# Editing an antibody Fv against an HMG box protein

The target is an HMG box domain-containing protein from asterids, possibly just one domain of it.

Target sequence: MKPKKPPTAFFYFMEDFRKEYRDDNPDIKSMRDIGKACGEKWKTMAYEEKVMYYDIATEKRAEFDIAMTNFTKKKESGEFDEDDSQLEDDSDFDG

Starting Fv, numbered sequentially along each chain: VH: QVQLVQSGAEVKKPGSSVKVSCKASGGTSKTPIDSWVRQAPGQGLEWMGRIYQNHDYKNYAQKFQGRVTITADKSTSTAYMELSSLRSEDTAVYYCARRPFPVVPKGDYEDYWGQGTLVTVSS VL: DIQMTQSPSSVSASVGDRVTITCRASQGIGDFLAWYQQTPGKAPKLLIYAANQLQSGVPSRFSGSGSGTDFTLTISSLQPEDFATYYCQQRLHIPPTFGPGTKVDIK

The predicted pose of the binder on its target:
Amino acid sequence: MKPKKPPTAFFYFMEDFRKEYRDDNPDIKSMRDIGKACGEKWKTMAYEEKVMYYDIATEKRAEFDIAMTNFTKKKESGEFDEDDSQLEDDSDFDG
Amino acid sequence: QVQLVQSGAEVKKPGSSVKVSCKASGGTSKTPIDSWVRQAPGQGLEWMGRIYQNHDYKNYAQKFQGRVTITADKSTSTAYMELSSLRSEDTAVYYCARRPFPVVPKGDYEDYWGQGTLVTVSS
Amino acid sequence: DIQMTQSPSSVSASVGDRVTITCRASQGIGDFLAWYQQTPGKAPKLLIYAANQLQSGVPSRFSGSGSGTDFTLTISSLQPEDFATYYCQQRLHIPPTFGPGTKVDIK
């Protein structure tokens, strides 16, 4: 199974924010309002508050790189002799 | 207010393993970070590792890499620290500590600590 | 790993004294420093975070200062409940290492 590219630090924060925000604000149902509050909070967070999300994103990217290497080796050894060297990254989102 | 209650004291033989639990209650955070810190008798504090349950993210101090395993069970709000291949120098009080989610209002940055668990490793 | 040192290792003081404890990091940590108080037989208690921010519920006689590598905890007028061991901890780099502690004893 081909590994999936991991998300950015902001994405991990957004998942946590949505869980905590909904528990604190059970009557709010608009995903747009939650997303706006999330983006505003991220911009105001101190670096100490953000650093764990940067660390998580870095570790998940390292895991992806290893998994992608193993997938490529397994694909080459198991099924085909040809390489696919044209892969390009998508743009990352900034928080 | 979060309260952390740890499992009771243990006496272990060298070469065995110990698993200490830390149950959280009272708080509403769904995304906590739990750390483990130990203190040998008469000594200072030593950071061992942490788990961020929500993203399956763990860090261990290199001194403990290979001997420590930190896990969590969201359904029971309980974190665990397991230390293997115990030696007499592992005799210490083991603390869990929790950092709540940083999204709460500014100025509410708090660390919560369990009461500690004495693990005695005797030859 | 970032090595943290503290000075003095111990101090004997009387109620009402001003006590100053220093903490030094082996490399720059900005203001990512916490101070903890620990009384015997109890878990540590967070006093100060971000070098100079007083934790909720901590008396105003405690204060912190410094940035980069050199940090100070000050108790302006020592009270009976302040006899304890004080630890600094850097929180910028993994592992978030502690200093060796400073014991404040009653004279």
């Amino acid at each position: 199974m081909k590994p999936k590219k991991p998300p950015t630090a902001f994405f991990y924060f957004m998942e946590d924010f949505r869980k905590e925000y909904r528990d604190d604000n059970p009557d709010i149902k608009s995903m747009r309002d939650i997303g706006k509050a999330c983006g505003e909070k991220w911009k105001t967070m101190a670096y100490e508050e953000k650093v764990m999300y940067y660390d998580i994103a870095t570790e998940k990217r390292a895991e992806f790189d290893i998994a992608m290497t193993n997938f490529t080796k397994k694909k080459e050894s198991g099924e085909f002799d040809e390489d696919d060297s044209q892969l390009e990254d998508d743009s990352d989102f900034d928080g | 207010q979060v309260q952390l209650v740890q499992s009771g004291a243990e006496v272990k033989k060298p070469g065995s393993s110990v698993k200490v639990s830390c149950k959280a209650s009272g708080g509403t955070s769904k995304t906590p970070i739990d750390s483990w810190v130990r203190q040998a008798p008469g000594q200072g504090l030593e950071w061992m590792g942490r788990i961020y349950q929500n993203h399956d993210y763990k860090n261990y101090a290199q001194k403990f890499q290979g001997r420590v395993t930190i896990t969590a069970d969201k359904s029971t709000s309980t974190a665990y620290m397991e230390l293997s291949s115990l030696r007499s120098e592992d005799t210490a009080v083991y603390y869990c500590a929790r950092r709540p989610f940083p999204v709460v209002p500014k100025g509410d940055y708090e660390d919560y600590w369990g009461q500690g668990t004495l693990v005695t490793v005797s030859s | 790993d970032i090595q943290m040192t503290q000075s003095p290792s111990s101090v004997s003081a009387s109620v009402g004294d001003r006590v100053t404890i220093t903490c030094r990091a082996s490399q720059g940590i900005g203001d990512f420093l916490a101070w903890y108080q620990q009384t015997p037989g109890k878990a540590p208690k967070l006093l100060i975070y971000a070098a100079n921010q007083l934790q909720s519920g901590v008396p105003s006689r405690f204060s912190g200062s410094g940035s980069g590598t050199d940090f100070t905890l000050t108790i302006s007028s020592l009270q009976p409940e302040d006899f304890a061991t004080y630890y600094c901890q850097q929180r910028l780099h993994i592992p978030p290492t502690f200093g060796p502690g400073t014991k404040v004893d009653i004279k």

All structures and binding effects here are computed rather than measured, and may be mistaken.

Trial 1. The edits are heavy Y57F/R99G and light R91K. Heavy Tyr57 rests on target Asp55, Ile56 and Glu59, heavy Arg99 grazes target Glu48 and Met52, and light Arg91 forms a salt bridge with that glutamate. Introducing these edits lowers the predicted affinity. No reliable pose emerges, and the loss cannot be assigned to any one edit.

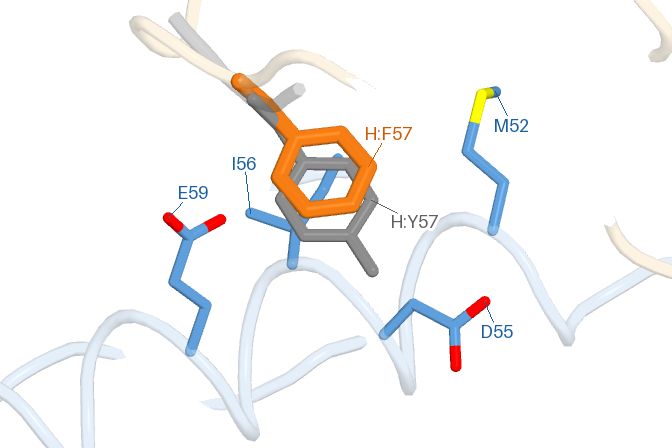
Heavy Y57F beside target Met52, Asp55, Ile56 and Glu59, with the old side chain gray, the new one orange and target residues blue. Each close-up shows one of several predicted models, with close polar atoms joined by dashes; some don't hold up in repeat predictions, and the text doesn't count them.

Trial 2. Heavy H55V replaces a CDR-H2 histidine that lies against target Tyr12, Glu15, Asp16 and Ile56, hydrogen bonding to Asp16 and the Tyr12 backbone. Predicted consequence: weakened binding. The model cannot place this variant with confidence. Valine's side chain makes no hydrogen bonds, which probably matters beside these acids.

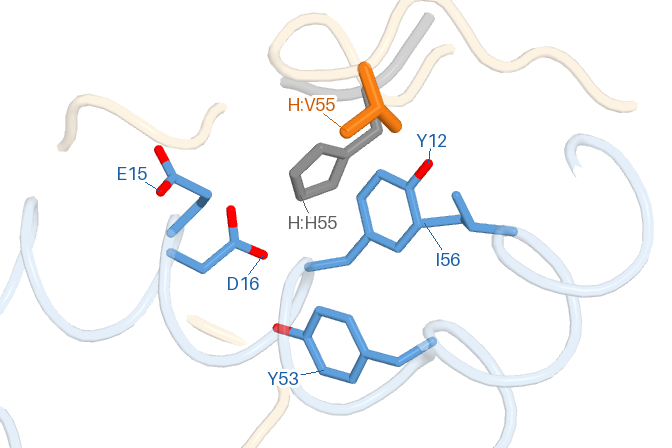
Heavy H55V with target Tyr12, Glu15, Asp16, Tyr53 and Ile56.

Trial 3. Heavy T31K/Y57F pairs the same tyrosine edit with one in CDR-H1, where Thr31 touches target Asp16 and hydrogen bonds to target Glu20 through both backbone and side chain. There is reason to expect weaker binding. The pose is uncertain; each edit removes a hydroxyl, and either could be responsible.

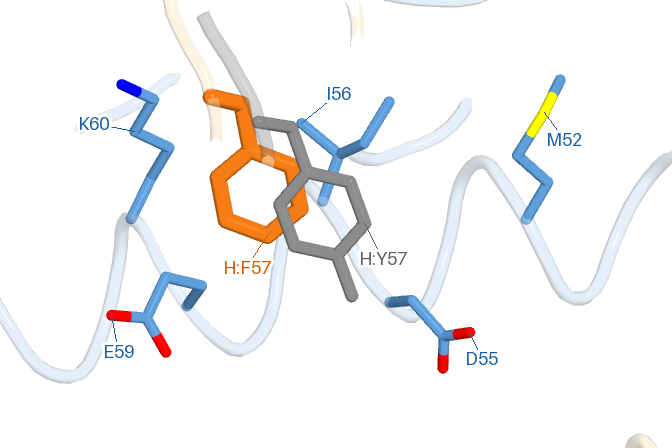
Heavy Y57F with target Met52, Asp55, Ile56, Glu59 and Lys60.

Trial 4. Heavy H55I/Y57I/K106T changes the CDR-H2 rings flanking target Ile56, plus a CDR-H3 lysine with no steady contact. The computed call is unfavorable. Again no dependable pose appears. Losing the polar groups on both rings is a plausible cause.

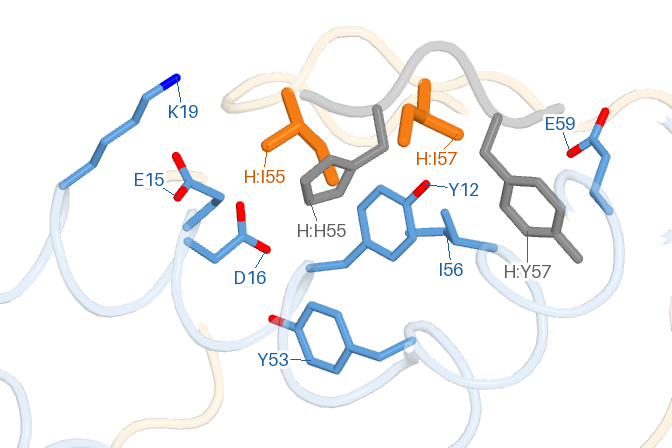
Heavy H55I/Y57I near target Tyr12, Glu15, Asp16, Lys19, Tyr53, Ile56 and Glu59.

Trial 5. Light F32N replaces a CDR-L1 ring lying on target Tyr47 and Glu48. Introducing it leaves the predicted affinity about the same. Asparagine still touches Tyr47, and light Arg91 now packs against Glu48, so the ring seems dispensable here. The starting design remains the reference.

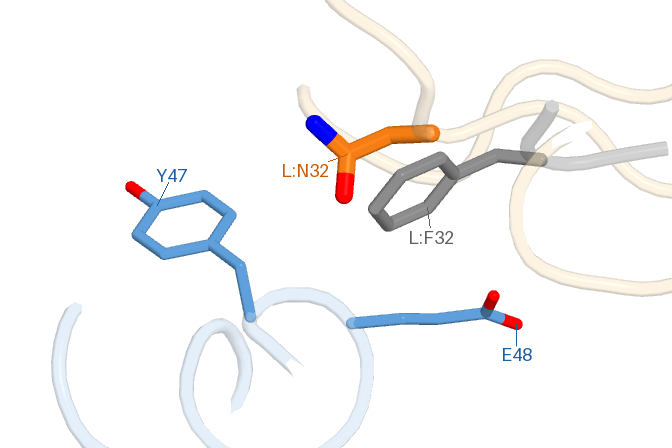
Light F32N with target Tyr47 and Glu48.

Trial 6. Heavy Y52L replaces a CDR-H2 tyrosine that sits among target Asp16, Met52, Tyr53 and Ile56 and hydrogen bonds to Asp16 and Tyr53. Predicted consequence: strengthened binding. Leucine keeps the contacts with Met52 and Tyr53, and the pose shifts. Heavy Arg50 gains a salt bridge and a hydrogen bond to target Glu48 and settles against Met52, while heavy His55 loses some contacts. The smaller nonpolar side chain may allow a better seating that outweighs the lost hydrogen bonds. This variant becomes the reference.

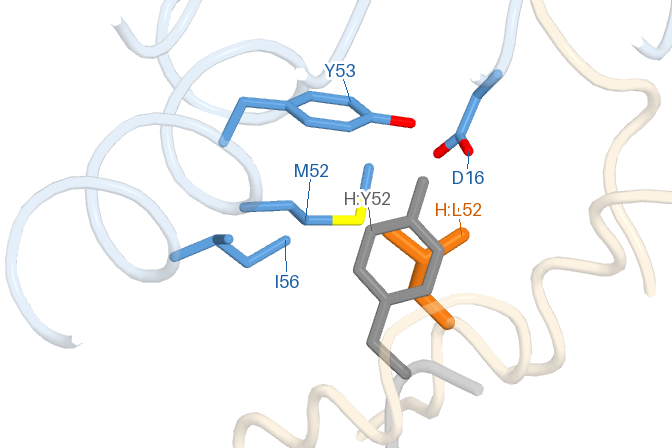
Heavy Y52L with target Asp16, Met52, Tyr53 and Ile56.

Trial 7. Heavy T31P alters the threonine that touches target Asp16 and hydrogen bonds to target Glu20. There is reason to expect much weaker binding. No convincing pose is found. Proline has neither a hydroxyl nor a backbone NH to offer the glutamate, and may also distort the loop.

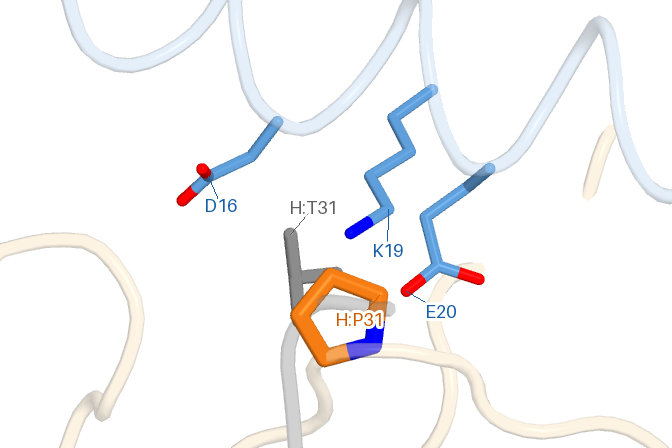
Heavy T31P with target Asp16, Lys19 and Glu20.

Trial 8. Heavy T31D/F101L changes that threonine along with CDR-H3 Phe101, which covers target Phe13, Asp16, Phe17, Glu20 and Tyr53. The computed call is strongly unfavorable. The placement is unreliable. Aspartate would face the target's acids and leucine would cover less surface, but these effects are not separated.

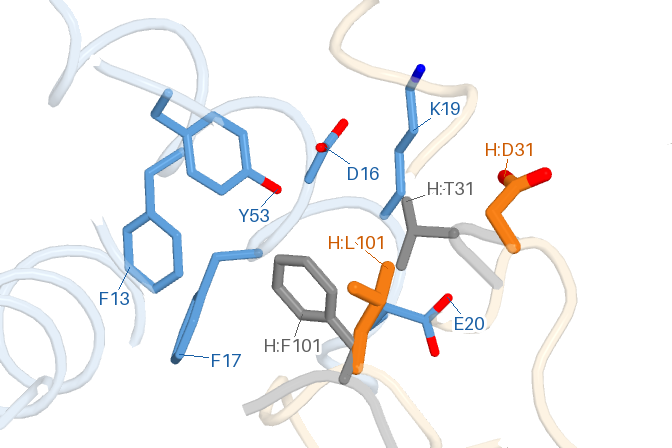
Heavy T31D/F101L laid onto the reference pose, with target Phe13, Asp16, Phe17, Lys19, Glu20 and Tyr53.

Trial 9. The edits are heavy F101Y, on the same aromatic patch, and light L92I. Light Leu92 touches target Ala46 and makes backbone hydrogen bonds with target Tyr47 and Glu48. Introducing the pair sharply lowers the predicted affinity. With no trustworthy pose, the cause is unclear: the added hydroxyl may fit poorly, or isoleucine's branching may disturb the backbone pairing.

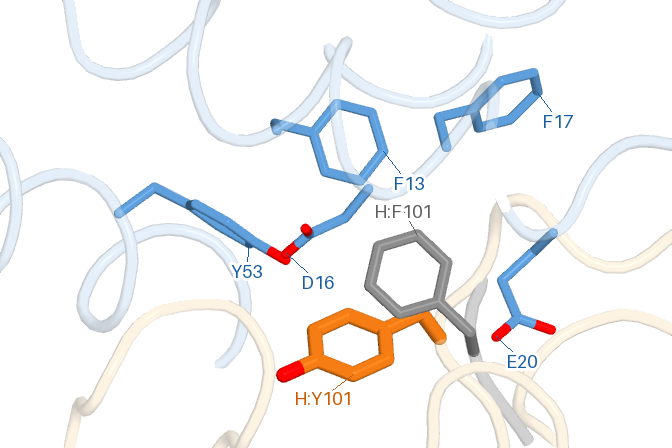
Heavy F101Y laid onto the reference pose, with target Phe13, Asp16, Phe17, Glu20 and Tyr53.

Trial 10. Heavy K30R/N54S/V103T spans the heavy CDRs. Lys30 touches target Lys19 and bonds through its backbone to target Glu20, Asn54 hydrogen bonds to target Asp16, and Val103 rests on target Phe17 and Glu20. Predicted consequence: strengthened binding. Arg30 adds a salt bridge to target Asp23, and Ser54 keeps the Asp16 bond. Thr103 retains valine's contacts, reaches target Tyr21 and hydrogen bonds to target Asp24. The added polar contacts with this acidic helix likely help, and the edits pass together into the new reference.

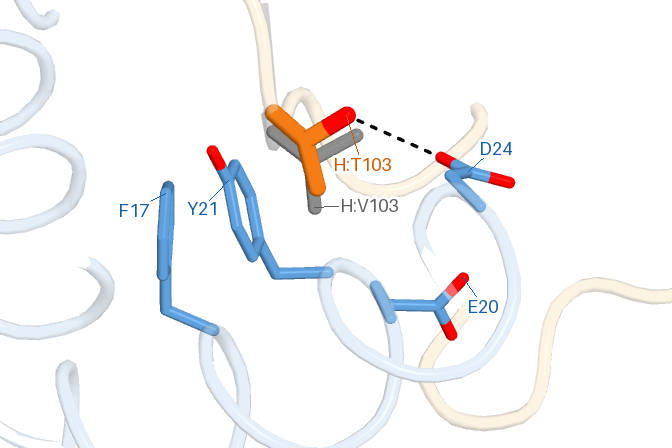
Heavy V103T with target Phe17, Glu20, Tyr21 and Asp24.

Trial 11. The edits are heavy S29K/Y109P and light F32L. Heavy Ser29 hydrogen bonds to target Glu20, heavy Tyr109 brushes target Glu49, and light Phe32 now lies on target Ala46. There is reason to expect weaker binding. Lys29 only skims Glu20, Pro109 stays marginal, and Leu32 contacts target Tyr47. Heavy Arg50 loses target Glu48, and heavy Leu52 loses target Met52. These losses and the missing serine bond could explain the decline.

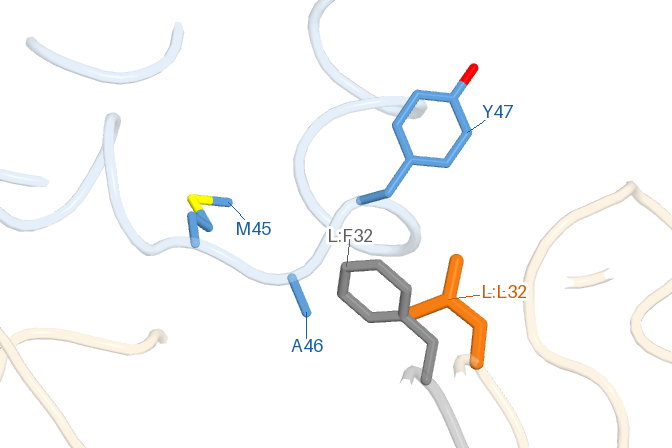
Light F32L with target Met45, Ala46 and Tyr47.

Trial 12. Heavy H55E changes the histidine now resting on target Tyr12 and Ile56 and hydrogen bonding to target Glu15 and Asp16. The computed call is strongly unfavorable. Glutamate keeps only the Ile56 contact. Like valine and isoleucine, it cannot donate the side-chain hydrogen bonds, and its charge probably repels the nearby acids.

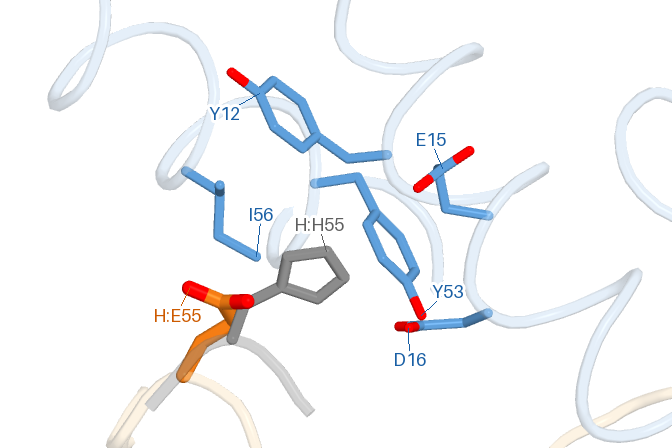
Heavy H55E with target Tyr12, Glu15, Asp16, Tyr53 and Ile56.

Trial 13. Heavy R50T/S54K/F101I changes the arginine holding target Glu48 and Met52, the serine bonded to target Asp16, and the ring over target Phe13 and Phe17. Introducing these edits greatly lowers the predicted affinity. Lys54 forms a salt bridge with Asp16, but Thr50 scarcely reaches Met52 and Ile101 touches only Asp16. Heavy Ser29 and Arg30 also lose bonds to target Glu20 and Asp23. The new charge pair apparently cannot offset such widespread losses.

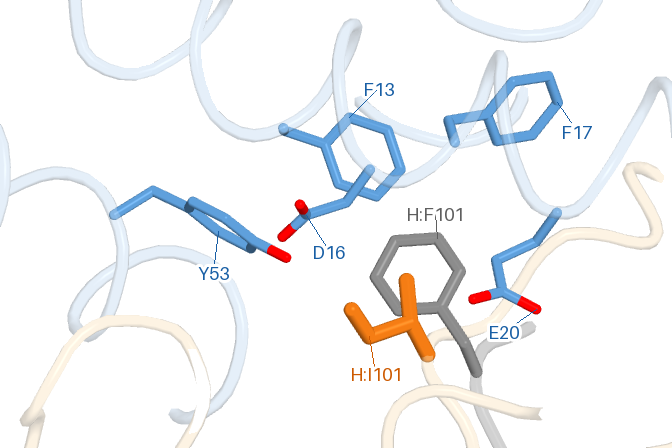
Heavy F101I with target Phe13, Asp16, Phe17, Glu20 and Tyr53.

Trial 14. In heavy Y57F/T103L, the outgoing Tyr57 lies on target Met52, Asp55 and Ile56 and hydrogen bonds to Asp55, while Thr103 bonds to target Asp24. Predicted consequence: greatly weakened binding. Both replacements still pack against the target, but neither keeps its hydrogen bond. Heavy Arg50 trades target Glu48 for Asp55, and heavy Arg99 loses its salt bridge to target Glu49. Nonpolar contact seems a poor substitute at one or both positions.

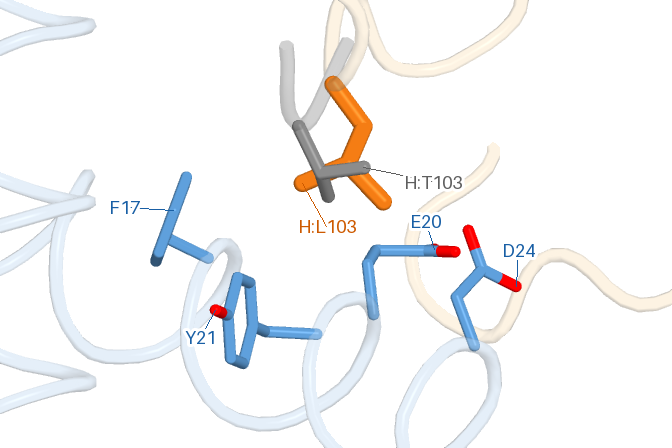
Heavy T103L with target Phe17, Glu20, Tyr21 and Asp24.

Trial 15. Heavy Y57H/F101K replaces the tyrosine bonded to target Asp55 and the phenylalanine spanning target Phe13, Asp16, Phe17, Glu20 and Tyr53. There is reason to expect stronger binding. His57 preserves the tyrosine's packing and hydrogen bond, and heavy Asn59 also bonds to Asp55. Lys101 forms salt bridges with target Glu20 and Asp24, while heavy Pro102 picks up contact with Phe13 and Glu20. Lysine may add a charge pairing that leucine, tyrosine and isoleucine cannot, with proline covering the aromatic patch, though neither edit is tested alone. Both enter the reference.

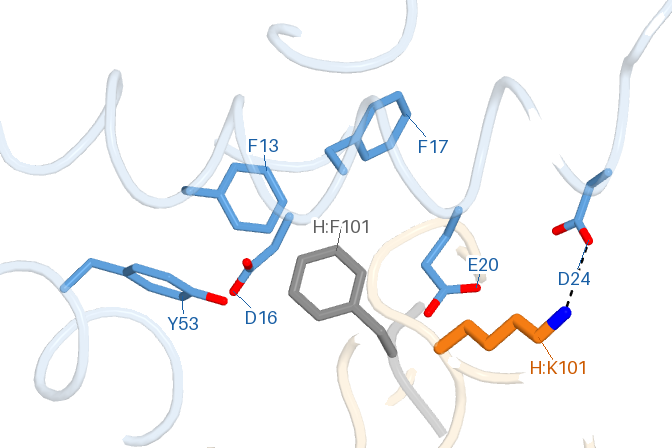
Heavy F101K with target Phe13, Asp16, Phe17, Glu20, Asp24 and Tyr53.

Trial 16. Heavy T103I replaces the threonine that touches target Phe17, Glu20 and Tyr21 and hydrogen bonds to target Asp24. The computed call is strongly unfavorable. The pose shifts, putting isoleucine on target Phe13, Asp16 and Phe17. Heavy Arg50 and His57 lose target Met52, and heavy Leu52 loses target Tyr53. This single edit suggests that threonine's small size and hydroxyl help hold the whole arrangement in place.

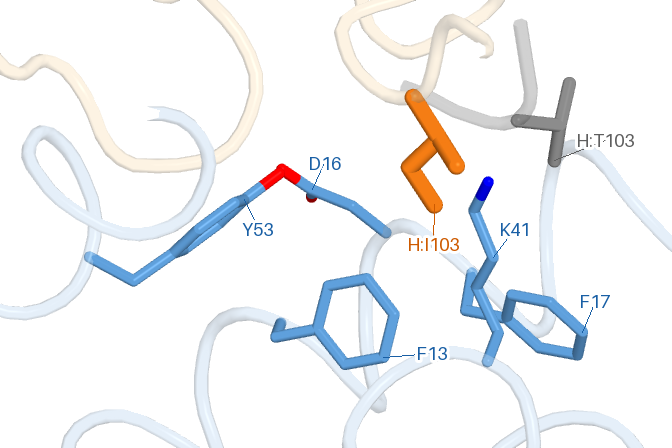
Heavy T103I, with the reference laid onto the new pose, near target Phe13, Asp16, Phe17, Lys41 and Tyr53.

Trial 17. Heavy P100N and light D31N change residues with no steady target contact. Introducing them sharply lowers the predicted affinity. Heavy Asn100 just brushes target Glu49, and light Asn31 remains out of contact. Heavy Pro102 loses its backbone bond to target Lys41, and light Phe32 leaves target Met45. The edited residues' contacts do not explain the drop; perhaps Pro100 keeps CDR-H3 in shape.

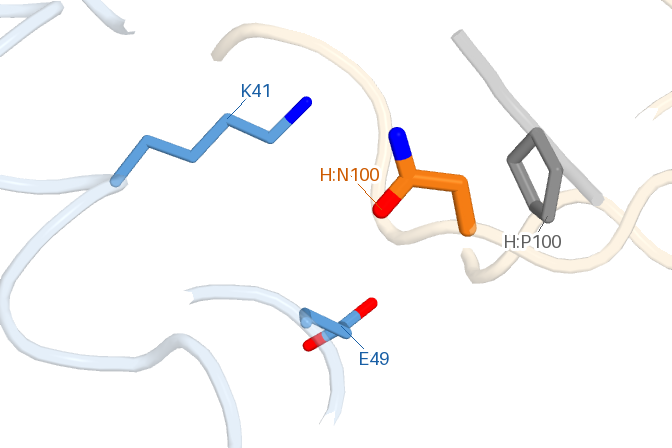
Heavy P100N with target Lys41 and Glu49.

The best design is the reference from trial 15, carrying heavy K30R/Y52L/N54S/Y57H/F101K/V103T with the light chain unchanged. It is predicted to bind far better than the start, with moderate confidence in the modelled interface.

Final sequence: VH: QVQLVQSGAEVKKPGSSVKVSCKASGGTSRTPIDSWVRQAPGQGLEWMGRILQSHDHKNYAQKFQGRVTITADKSTSTAYMELSSLRSEDTAVYYCARRPKPTVPKGDYEDYWGQGTLVTVSS VL: DIQMTQSPSSVSASVGDRVTITCRASQGIGDFLAWYQQTPGKAPKLLIYAANQLQSGVPSRFSGSGSGTDFTLTISSLQPEDFATYYCQQRLHIPPTFGPGTKVDIK

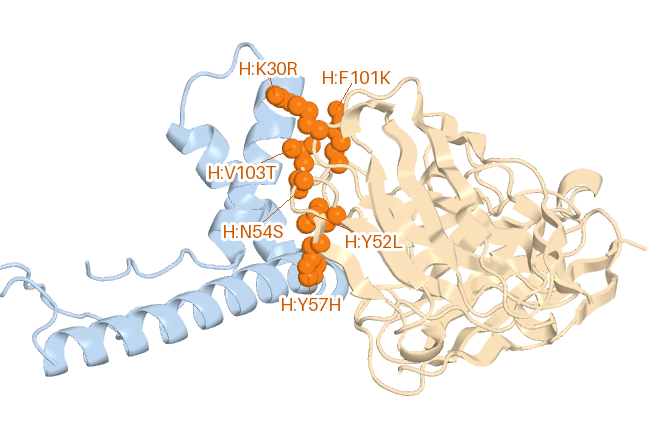
The final complex, with the target pale blue, the binder pale orange and side chains that differ from the start as orange spheres.

The predictions favor hydrogen-bond donors and well-placed positive charges facing this target's acidic helices. Heavy Ser29 and Thr31 serve target Glu20, heavy Ser54 and His55 serve target Asp16, and heavy Arg30 pairs with target Asp23. In CDR-H3, Lys101 bridges target Glu20 and Asp24, and the small, polar Thr103 also bonds to Asp24. On the other helix, heavy Arg50 and light Arg91 pair with target Glu48, and a donor ring such as histidine at heavy 57 suits target Asp55.

Compact nonpolar side chains appear to suit the patches between the acids: heavy Leu52 on target Met52 and Tyr53, and heavy Pro102 on target Phe13 and Phe17. Light 32 tolerates asparagine, at least in the starting design.

The predictions disfavor valine or glutamate at heavy 55, proline at heavy 31 and larger nonpolar residues at heavy 103. Evidence from combined edits also counsels against removing the donor at heavy 57, shortening heavy Arg50 or replacing heavy Pro100. Positive charge alone appears insufficient, since variants with lysine at heavy 29, 31 or 54 all fare worse in the models.